Binder variants against a bacterial DUF3630 domain-containing protein

The starting design is an 82-residue minibinder that lays its strand alongside a strand of the target, a bacterial DUF3630 domain-containing protein, while its second and third helices meet the target's helical surface. All structures and binding outcomes here are computed, not measured.

Target sequence: MSNFDQNFEAARLASLAKQHSDIVKVTGEVVFRAEDDEDRLSGTSWTLEEDIFDQVTESGFKLHLLELLDDFIAHRGRCNELPKKEGIVRFGGGDLSIEWLPDGSTHLSDHSGEEQ

Starting binder: SMRVETPADLDRWVERRAASAEGLSDAAKEDAKRRFRRYRDNQSHETVPGLPHPRTPRDKIAELVVYFERLIREAQAEARAQ

Predicted starting complex, target first:
């Protein structure tokens, strides 16, 4: 558990995408944020180029993606792997990818939520 | 019949649904409620470019009912696999 596997996140996103190919062919993104002072998911902002939000909910895709993101944040917290606070999941063409944004790039003196 | 129209209605329904869930330990019921609360408290904004507005709060409550029912059913399936 102390070793961070760079394929941990990609493998789990690929599995989710395979289960929901009809959703992930739609172009879109999910911006996500962790809590300031806990290693857990706080919120998401979804932008999809087609209105498939009922399908996103009813299929279980939203549930499972949010739980994966919660798991990724918690796992990075346990491994002291940075960044761990903000990121973007992108989908379209049948794939899911994740890009993590730098922690505290604009708040160098802010240590709330970093003391795990 | 029970209508779940407000957050207070939802909280009451969640307690009743968990209490009546067959085959779950008290710990499993509490875990399902904990996972539900984290999903509920996740601030989720949903946008389609070119459309004027996001989903309404009433749609959100209906979504939360579906979500908790799924959590309970998944927990029951896991318990039976033990």
């Amino acid at each position: 558990m102390s070793n961070f596997d760079q394929n941990f996140e990609a493998a789990r996103l690929a599995s989710l995408a395979k289960q929901h190919s009809d959703i992930v062919k739609v172009t879109g993104e999910v911006v996500f944020r962790a809590e300031d002072d806990e290693d857990r998911l706080s919120g998401t902002s979804w932008t999809l180029e087609e209105d498939i939000f009922d399908q996103v909910t009813e299929s279980g895709f939203k549930l499972h993606l949010l739980e994966l993101l919660d798991d990724f944040i918690a796992h990075r917290g346990r491994c002291n792997e940075l960044p761990k606070k903000e990121g973007i999941v992108r989908f379209g063409g049948g794939d899911l990818s994740i890009e993590w944004l730098p922690d505290g790039s604009t708040h160098l003196s802010d240590h709330s939520g970093e003391e795990q | 019949s029970m209508r779940v129209e407000t957050p207070a209605d939802l909280d009451r329904w969640v307690e009743r649904r968990a209490a009546s869930a067959e085959g779950l330990s008290d710990a499993a019921k509490e875990d399902a409620k904990r996972r539900f609360r984290r999903y509920r408290d996740n601030q989720s904004h949903e946008t389609v470019p070119g459309l004027p507005h996001p989903r309404t709060p009433r749609d959100k409550i209906a979504e939360l009912v579906v979500y908790f029912e799924r959590l309970i059913r998944e927990a029951q399936a896991e318990a039976r696999a033990q």

Target residues are labelled as such; all others belong to the binder. Each trial modifies the current lead, initially the starting design.

1. Arg35 in helix 2 forms a salt bridge with target Glu67, while Arg70 in helix 3 contacts target Glu58, Gly60 and Leu63. What's the binding verdict on p.Arg35Gly with p.Arg70Lys? Result: Unfavorable, with weaker predicted binding. The variant cannot be placed reliably on the target, and neither mutation can be blamed alone.

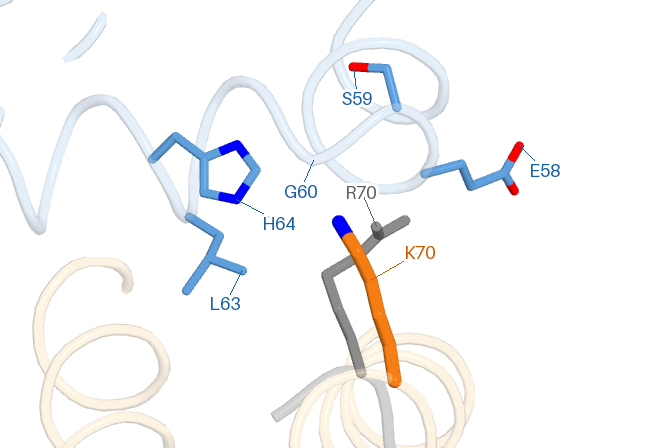
p.Arg70Lys on the earlier pose (old side chain gray, new orange), with target Glu58, Ser59, Gly60, Leu63 and His64 in blue. In every panel, a dashed line is a polar contact in that particular model; the text counts only contacts that most of the models share.

2. Glu63 in helix 3 rests against target Thr57 and pairs with target Lys62. Is binding enhanced by p.Glu63Asn? Result: No, it is predicted to be greatly diminished. No dependable pose emerges; losing the charge that complements the lysine is a plausible cause.

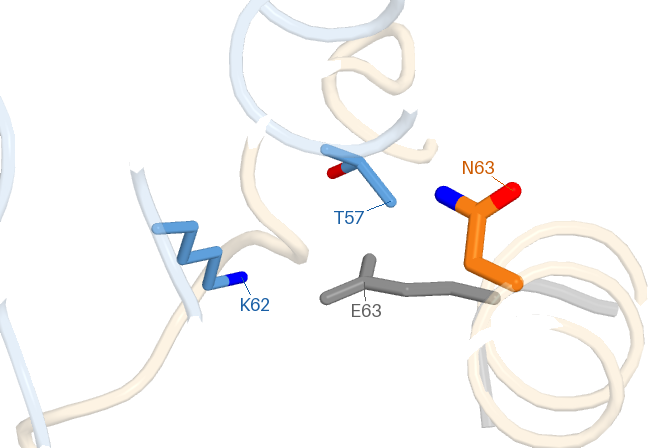
p.Glu63Asn on the earlier pose, with target Thr57 and Lys62.

3. Pro49 in the strand lies against target Thr47. What is the expected binding outcome of p.Pro49Lys? Result: Likely improved, making this the current lead. Lys49 forms a backbone hydrogen bond with target Leu48 and touches target Glu49. Unlike proline, lysine has a backbone NH, which probably suits strand pairing.

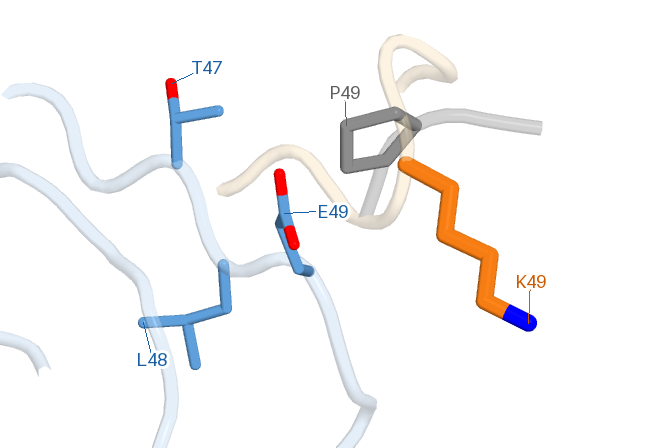
p.Pro49Lys with target Thr47, Leu48 and Glu49.

4. What's the verdict on p.Glu63Ile, which puts a hydrophobic side chain where glutamate meets target Thr57 and Lys62? Result: Unfavorable, with much weaker predicted binding. The binder's placement is uncertain. Isoleucine cannot form the salt bridge, and its nonpolar bulk apparently offers no substitute.

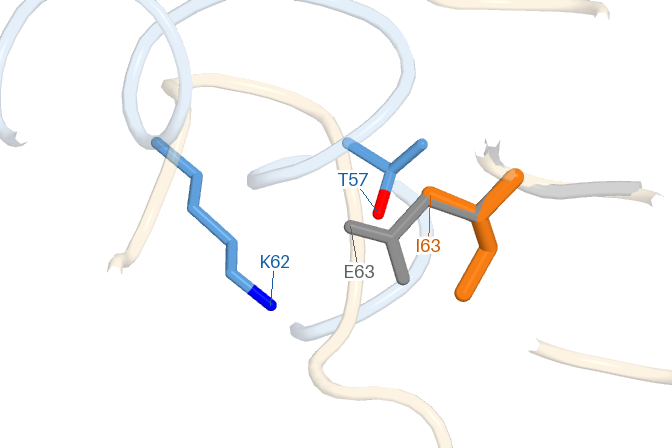
p.Glu63Ile on the earlier pose, with target Thr57 and Lys62.

5. His53, in a loop, grazes target Asp51 and Phe53. Is binding enhanced by p.His53Phe? Result: No, predicted binding is diminished. The new ring contacts target Glu50 and Phe53, while Tyr39 stops packing against target Lys62. That loss may outweigh the added contact.

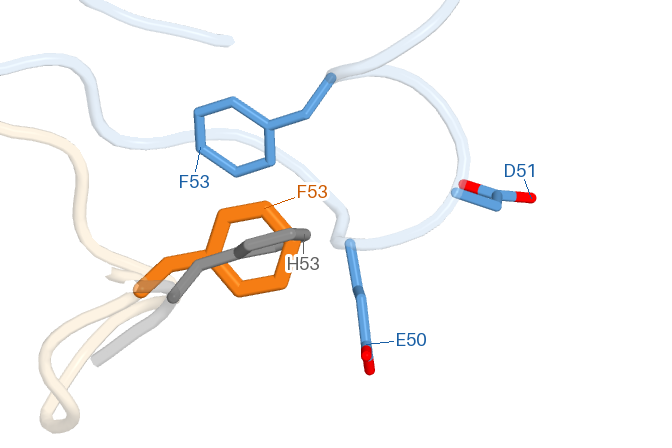
p.His53Phe with target Glu50, Asp51 and Phe53.

6. What outcome is expected from p.Glu63Ser, which shortens and neutralizes the side chain contacting target Thr57 and Lys62? Result: Binding is likely impaired. Serine only brushes target Thr57, though Asn42 gains contacts with target Gly43 and Thr44. The penalty is smaller than with asparagine or isoleucine, but all three suggest that the salt bridge matters.

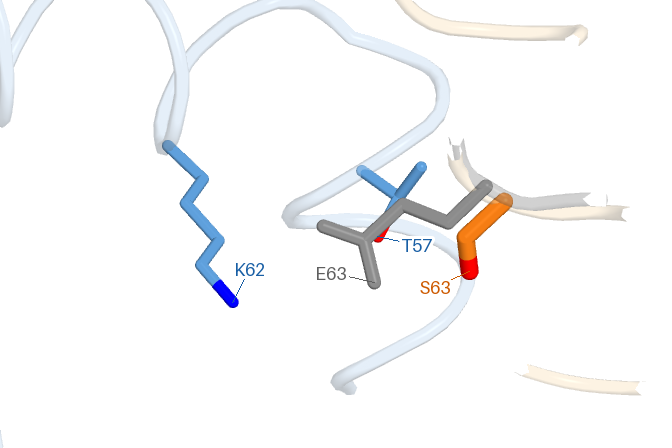
p.Glu63Ser with target Thr57 and Lys62.

7. In helix 2, Asp41 skims target Ser42 and Ser44 hydrogen-bonds to target Lys62. What's the verdict on p.Asp41Glu with p.Ser44Lys? Result: Favorable, with stronger predicted binding; both join the current lead. Neither new residue holds a lasting target contact, but Arg38 gains a hydrogen bond to the backbone of target Leu41, and Thr47 meets target Ser45. The benefit may be indirect and cannot be assigned to either mutation.

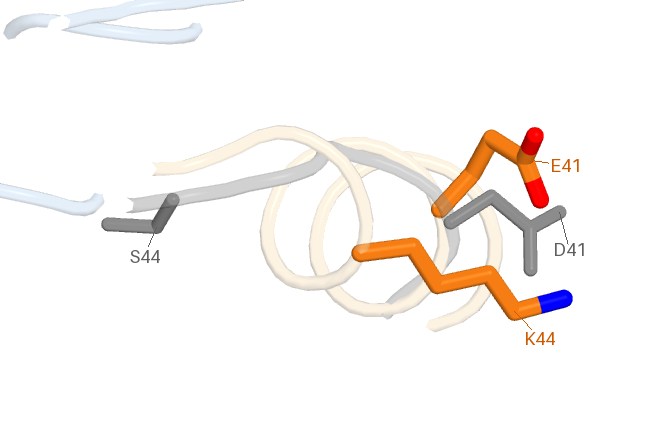
p.Ser44Lys and p.Asp41Glu, with the old binder overlaid on the new pose.

8. Arg38 in helix 2 pairs with target Asp70 and bonds to the backbone of target Leu41, close to the like charge of target Arg40. Loop residue Pro54 has no stable target contact. Is binding enhanced by p.Arg38Tyr with p.Pro54Gln? Result: No, predicted binding is sharply diminished. Tyr38 lies against target Arg40 and hydrogen-bonds to target Asp70, while Gln54 remains unengaged. Losing arginine's salt bridge and backbone bond could be responsible, but so could a looser loop.

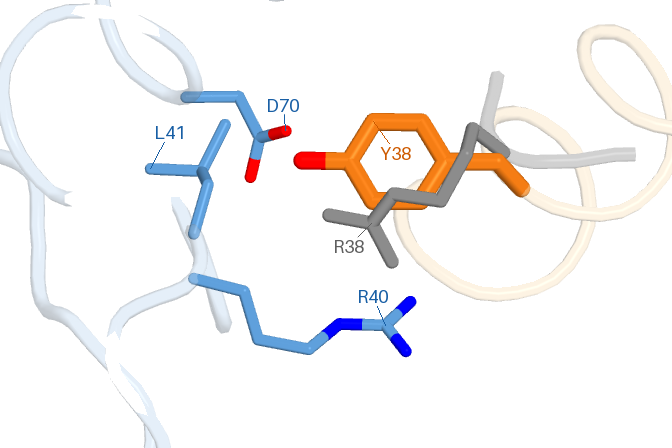
p.Arg38Tyr with target Arg40, Leu41 and Asp70.

9. Arg70 hydrogen-bonds to the backbone of target Glu58 and Ser59 and lies across target Gly60 and Leu63. What outcome is expected from p.Arg70Tyr? Result: Binding is likely severely impaired. The binder adopts a different pose, with Tyr70 against target Glu67 and Asp70. Tyrosine probably cannot reproduce arginine's grip on the backbone carbonyls.

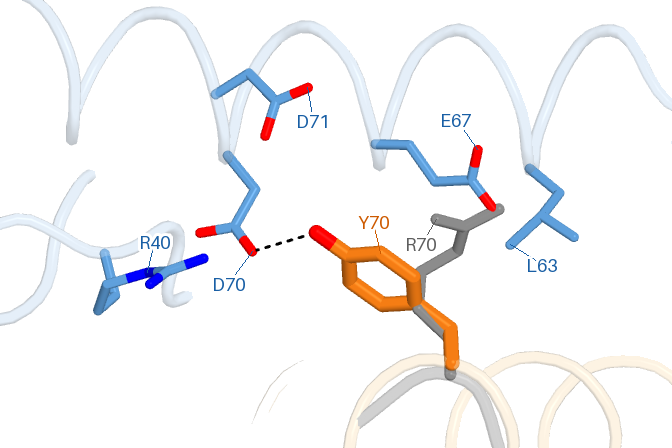
p.Arg70Tyr, old binder overlaid on the new pose, with target Arg40, Leu63, Glu67, Asp70 and Asp71.

10. In the current lead, the backbone of Lys49 pairs with target Trp46. What's the verdict on p.Lys49Leu? Result: Indifferent, with no real predicted change, so lysine stays. Leucine makes the same bond, suggesting that the earlier gain comes from removing proline rather than adding charge.

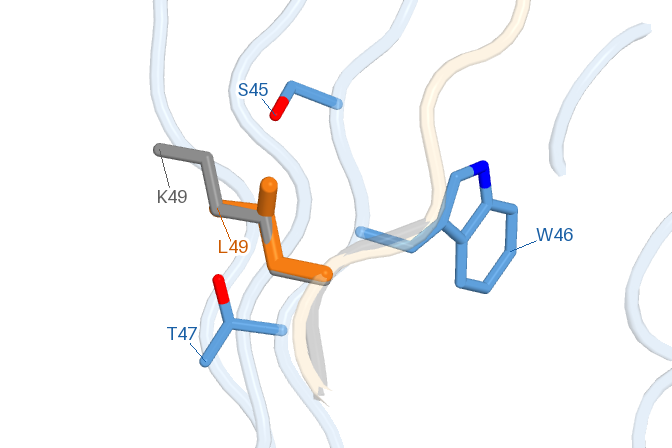
p.Lys49Leu with target Ser45, Trp46 and Thr47.

11. Is binding enhanced by p.Arg35Pro, which replaces the salt-bridge partner of target Glu67? Result: No, predicted binding is diminished. Pro35 makes no consistent target contact, Arg38 loses its bond to target Leu41, and Tyr67 leaves target Thr57. Besides removing a charge, proline may distort helix 2.

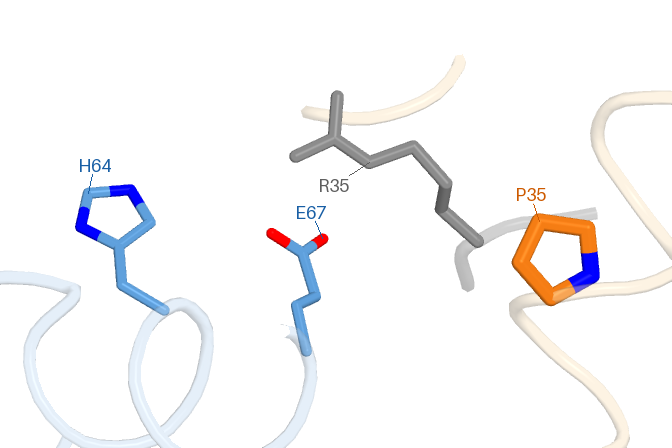
p.Arg35Pro with target His64 and Glu67.

12. Loop residue Arg55 leans on target Phe53, near the positive charge of target Lys62. What outcome is expected from p.Arg55Glu? Result: Binding is likely greatly impaired. Glu55 finds no steady partner, and Val48 loses contact with target Trp46. Arginine's packing against the aromatic ring seems to matter more than relieving charge repulsion.

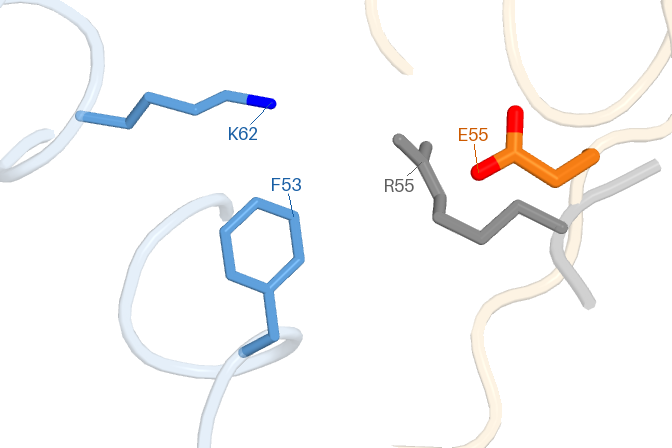
p.Arg55Glu with target Phe53 and Lys62.

13. Tyr67 in helix 3 touches target Thr57, Lys62 and Leu63 and hydrogen-bonds to the backbone there. What's the verdict on p.Tyr67Val? Result: Favorable, with much stronger predicted binding; this becomes the current lead. Val67 only grazes target Leu63, Val66 now meets target Glu58, and Tyr39 loses a hydrogen bond to target Lys62. These contacts do not explain the gain, though a smaller side chain may let the helix settle better.

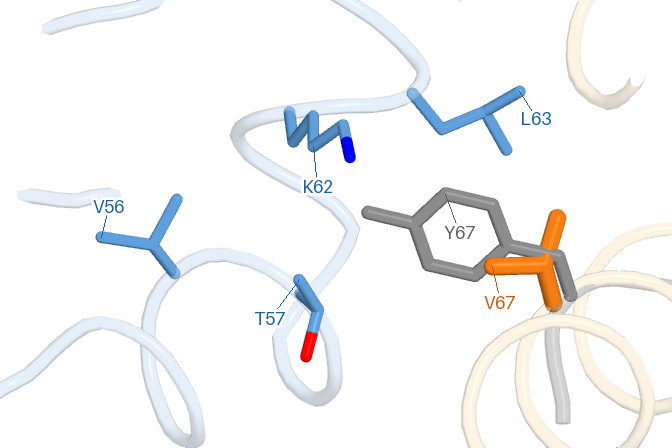
p.Tyr67Val with target Val56, Thr57, Lys62 and Leu63.

14. Thr47 in the strand makes backbone hydrogen bonds with target Thr44 and Trp46 and touches target Ser45. Is binding enhanced by p.Thr47Tyr? Result: No, predicted binding is essentially unaltered, and threonine stays. Tyrosine keeps those contacts and also reaches target Glu114, apparently to little effect.

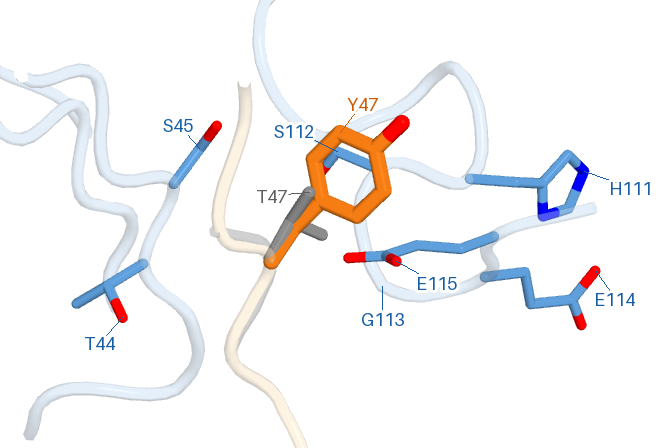
p.Thr47Tyr with target Thr44, Ser45 and His111 through Glu115.

15. Arg16 in helix 1 has no persistent target contact. What outcome is expected from p.Arg16Leu? Result: Binding is likely comparable, and arginine is retained. Leucine is equally unengaged, as expected outside the interface.

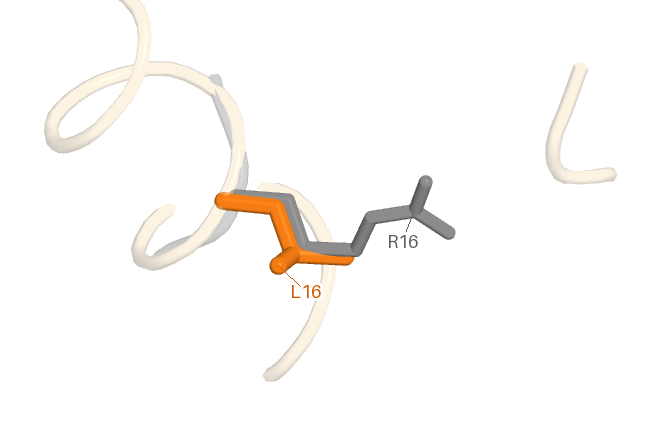
p.Arg16Leu, with no target residue close enough to draw.

16. What's the verdict on p.Thr47Arg, at the strand position facing target Thr44, Ser45 and Trp46? Result: Indifferent, with no real predicted change; the current lead stands. Arginine preserves the same contacts. Threonine, tyrosine and arginine fare alike, so the backbone probably does the work.

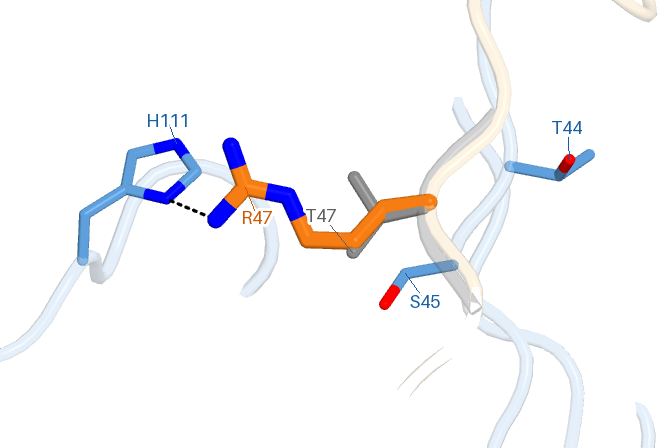
p.Thr47Arg with target Thr44, Ser45 and His111.

17. Val48 in the strand nestles against target Trp46 and Phe53. Is binding enhanced by p.Val48Leu? Result: No, predicted binding is essentially unaltered, and valine stays. Leucine touches both rings, while Leu51 takes over from Arg55 against target Phe53. Either aliphatic side chain seems to suit this aromatic patch.

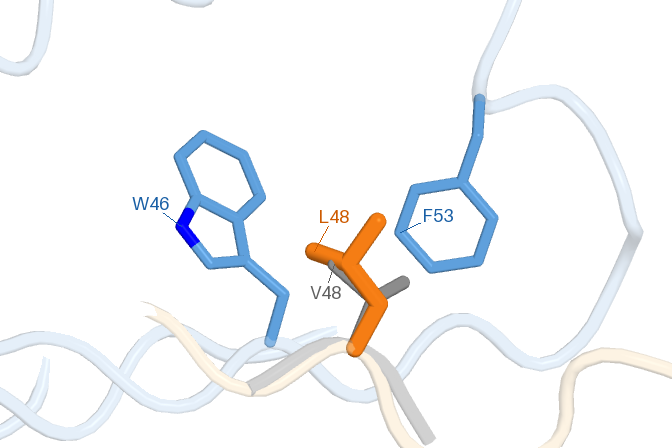
p.Val48Leu with target Trp46 and Phe53.

The best design overall comes from trial 13. It carries p.Asp41Glu, p.Ser44Lys, p.Pro49Lys and p.Tyr67Val, has a confidently modelled interface, and is predicted to bind far better than the start.

Final binder: SMRVETPADLDRWVERRAASAEGLSDAAKEDAKRRFRRYRENQKHETVKGLPHPRTPRDKIAELVVVFERLIREAQAEARAQ

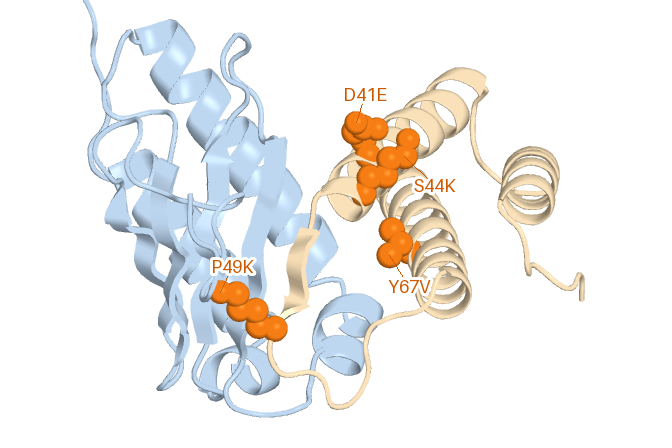
The final complex, with the target pale blue, the binder pale orange and side chains that differ from the start as orange spheres.

For this target, the predictions favor a binder strand whose backbone pairs with target Thr44 and Trp46. Position 47 tolerates varied side chains, position 49 does well with lysine or leucine in place of proline, and position 48 suits valine or leucine against target Trp46 and Phe53.

Around that strand, they favor complementary charges: Glu63 beside target Lys62, Arg35 opposite target Glu67, and Arg38 opposite target Asp70, although the last is never changed alone. They also favor Arg55 against target Phe53, Arg70 on the backbone of target Glu58 and Ser59, compact valine at 67, and Glu41 with Lys44 as a pair. Tyr39 covers target Leu63 and Leu66, and Glu46 also pairs with target Lys62, but neither is varied. The predictions argue against neutralizing position 63, reversing the charge at 55, proline at 35 or 49, phenylalanine at 53, and tyrosine at 67 or 70.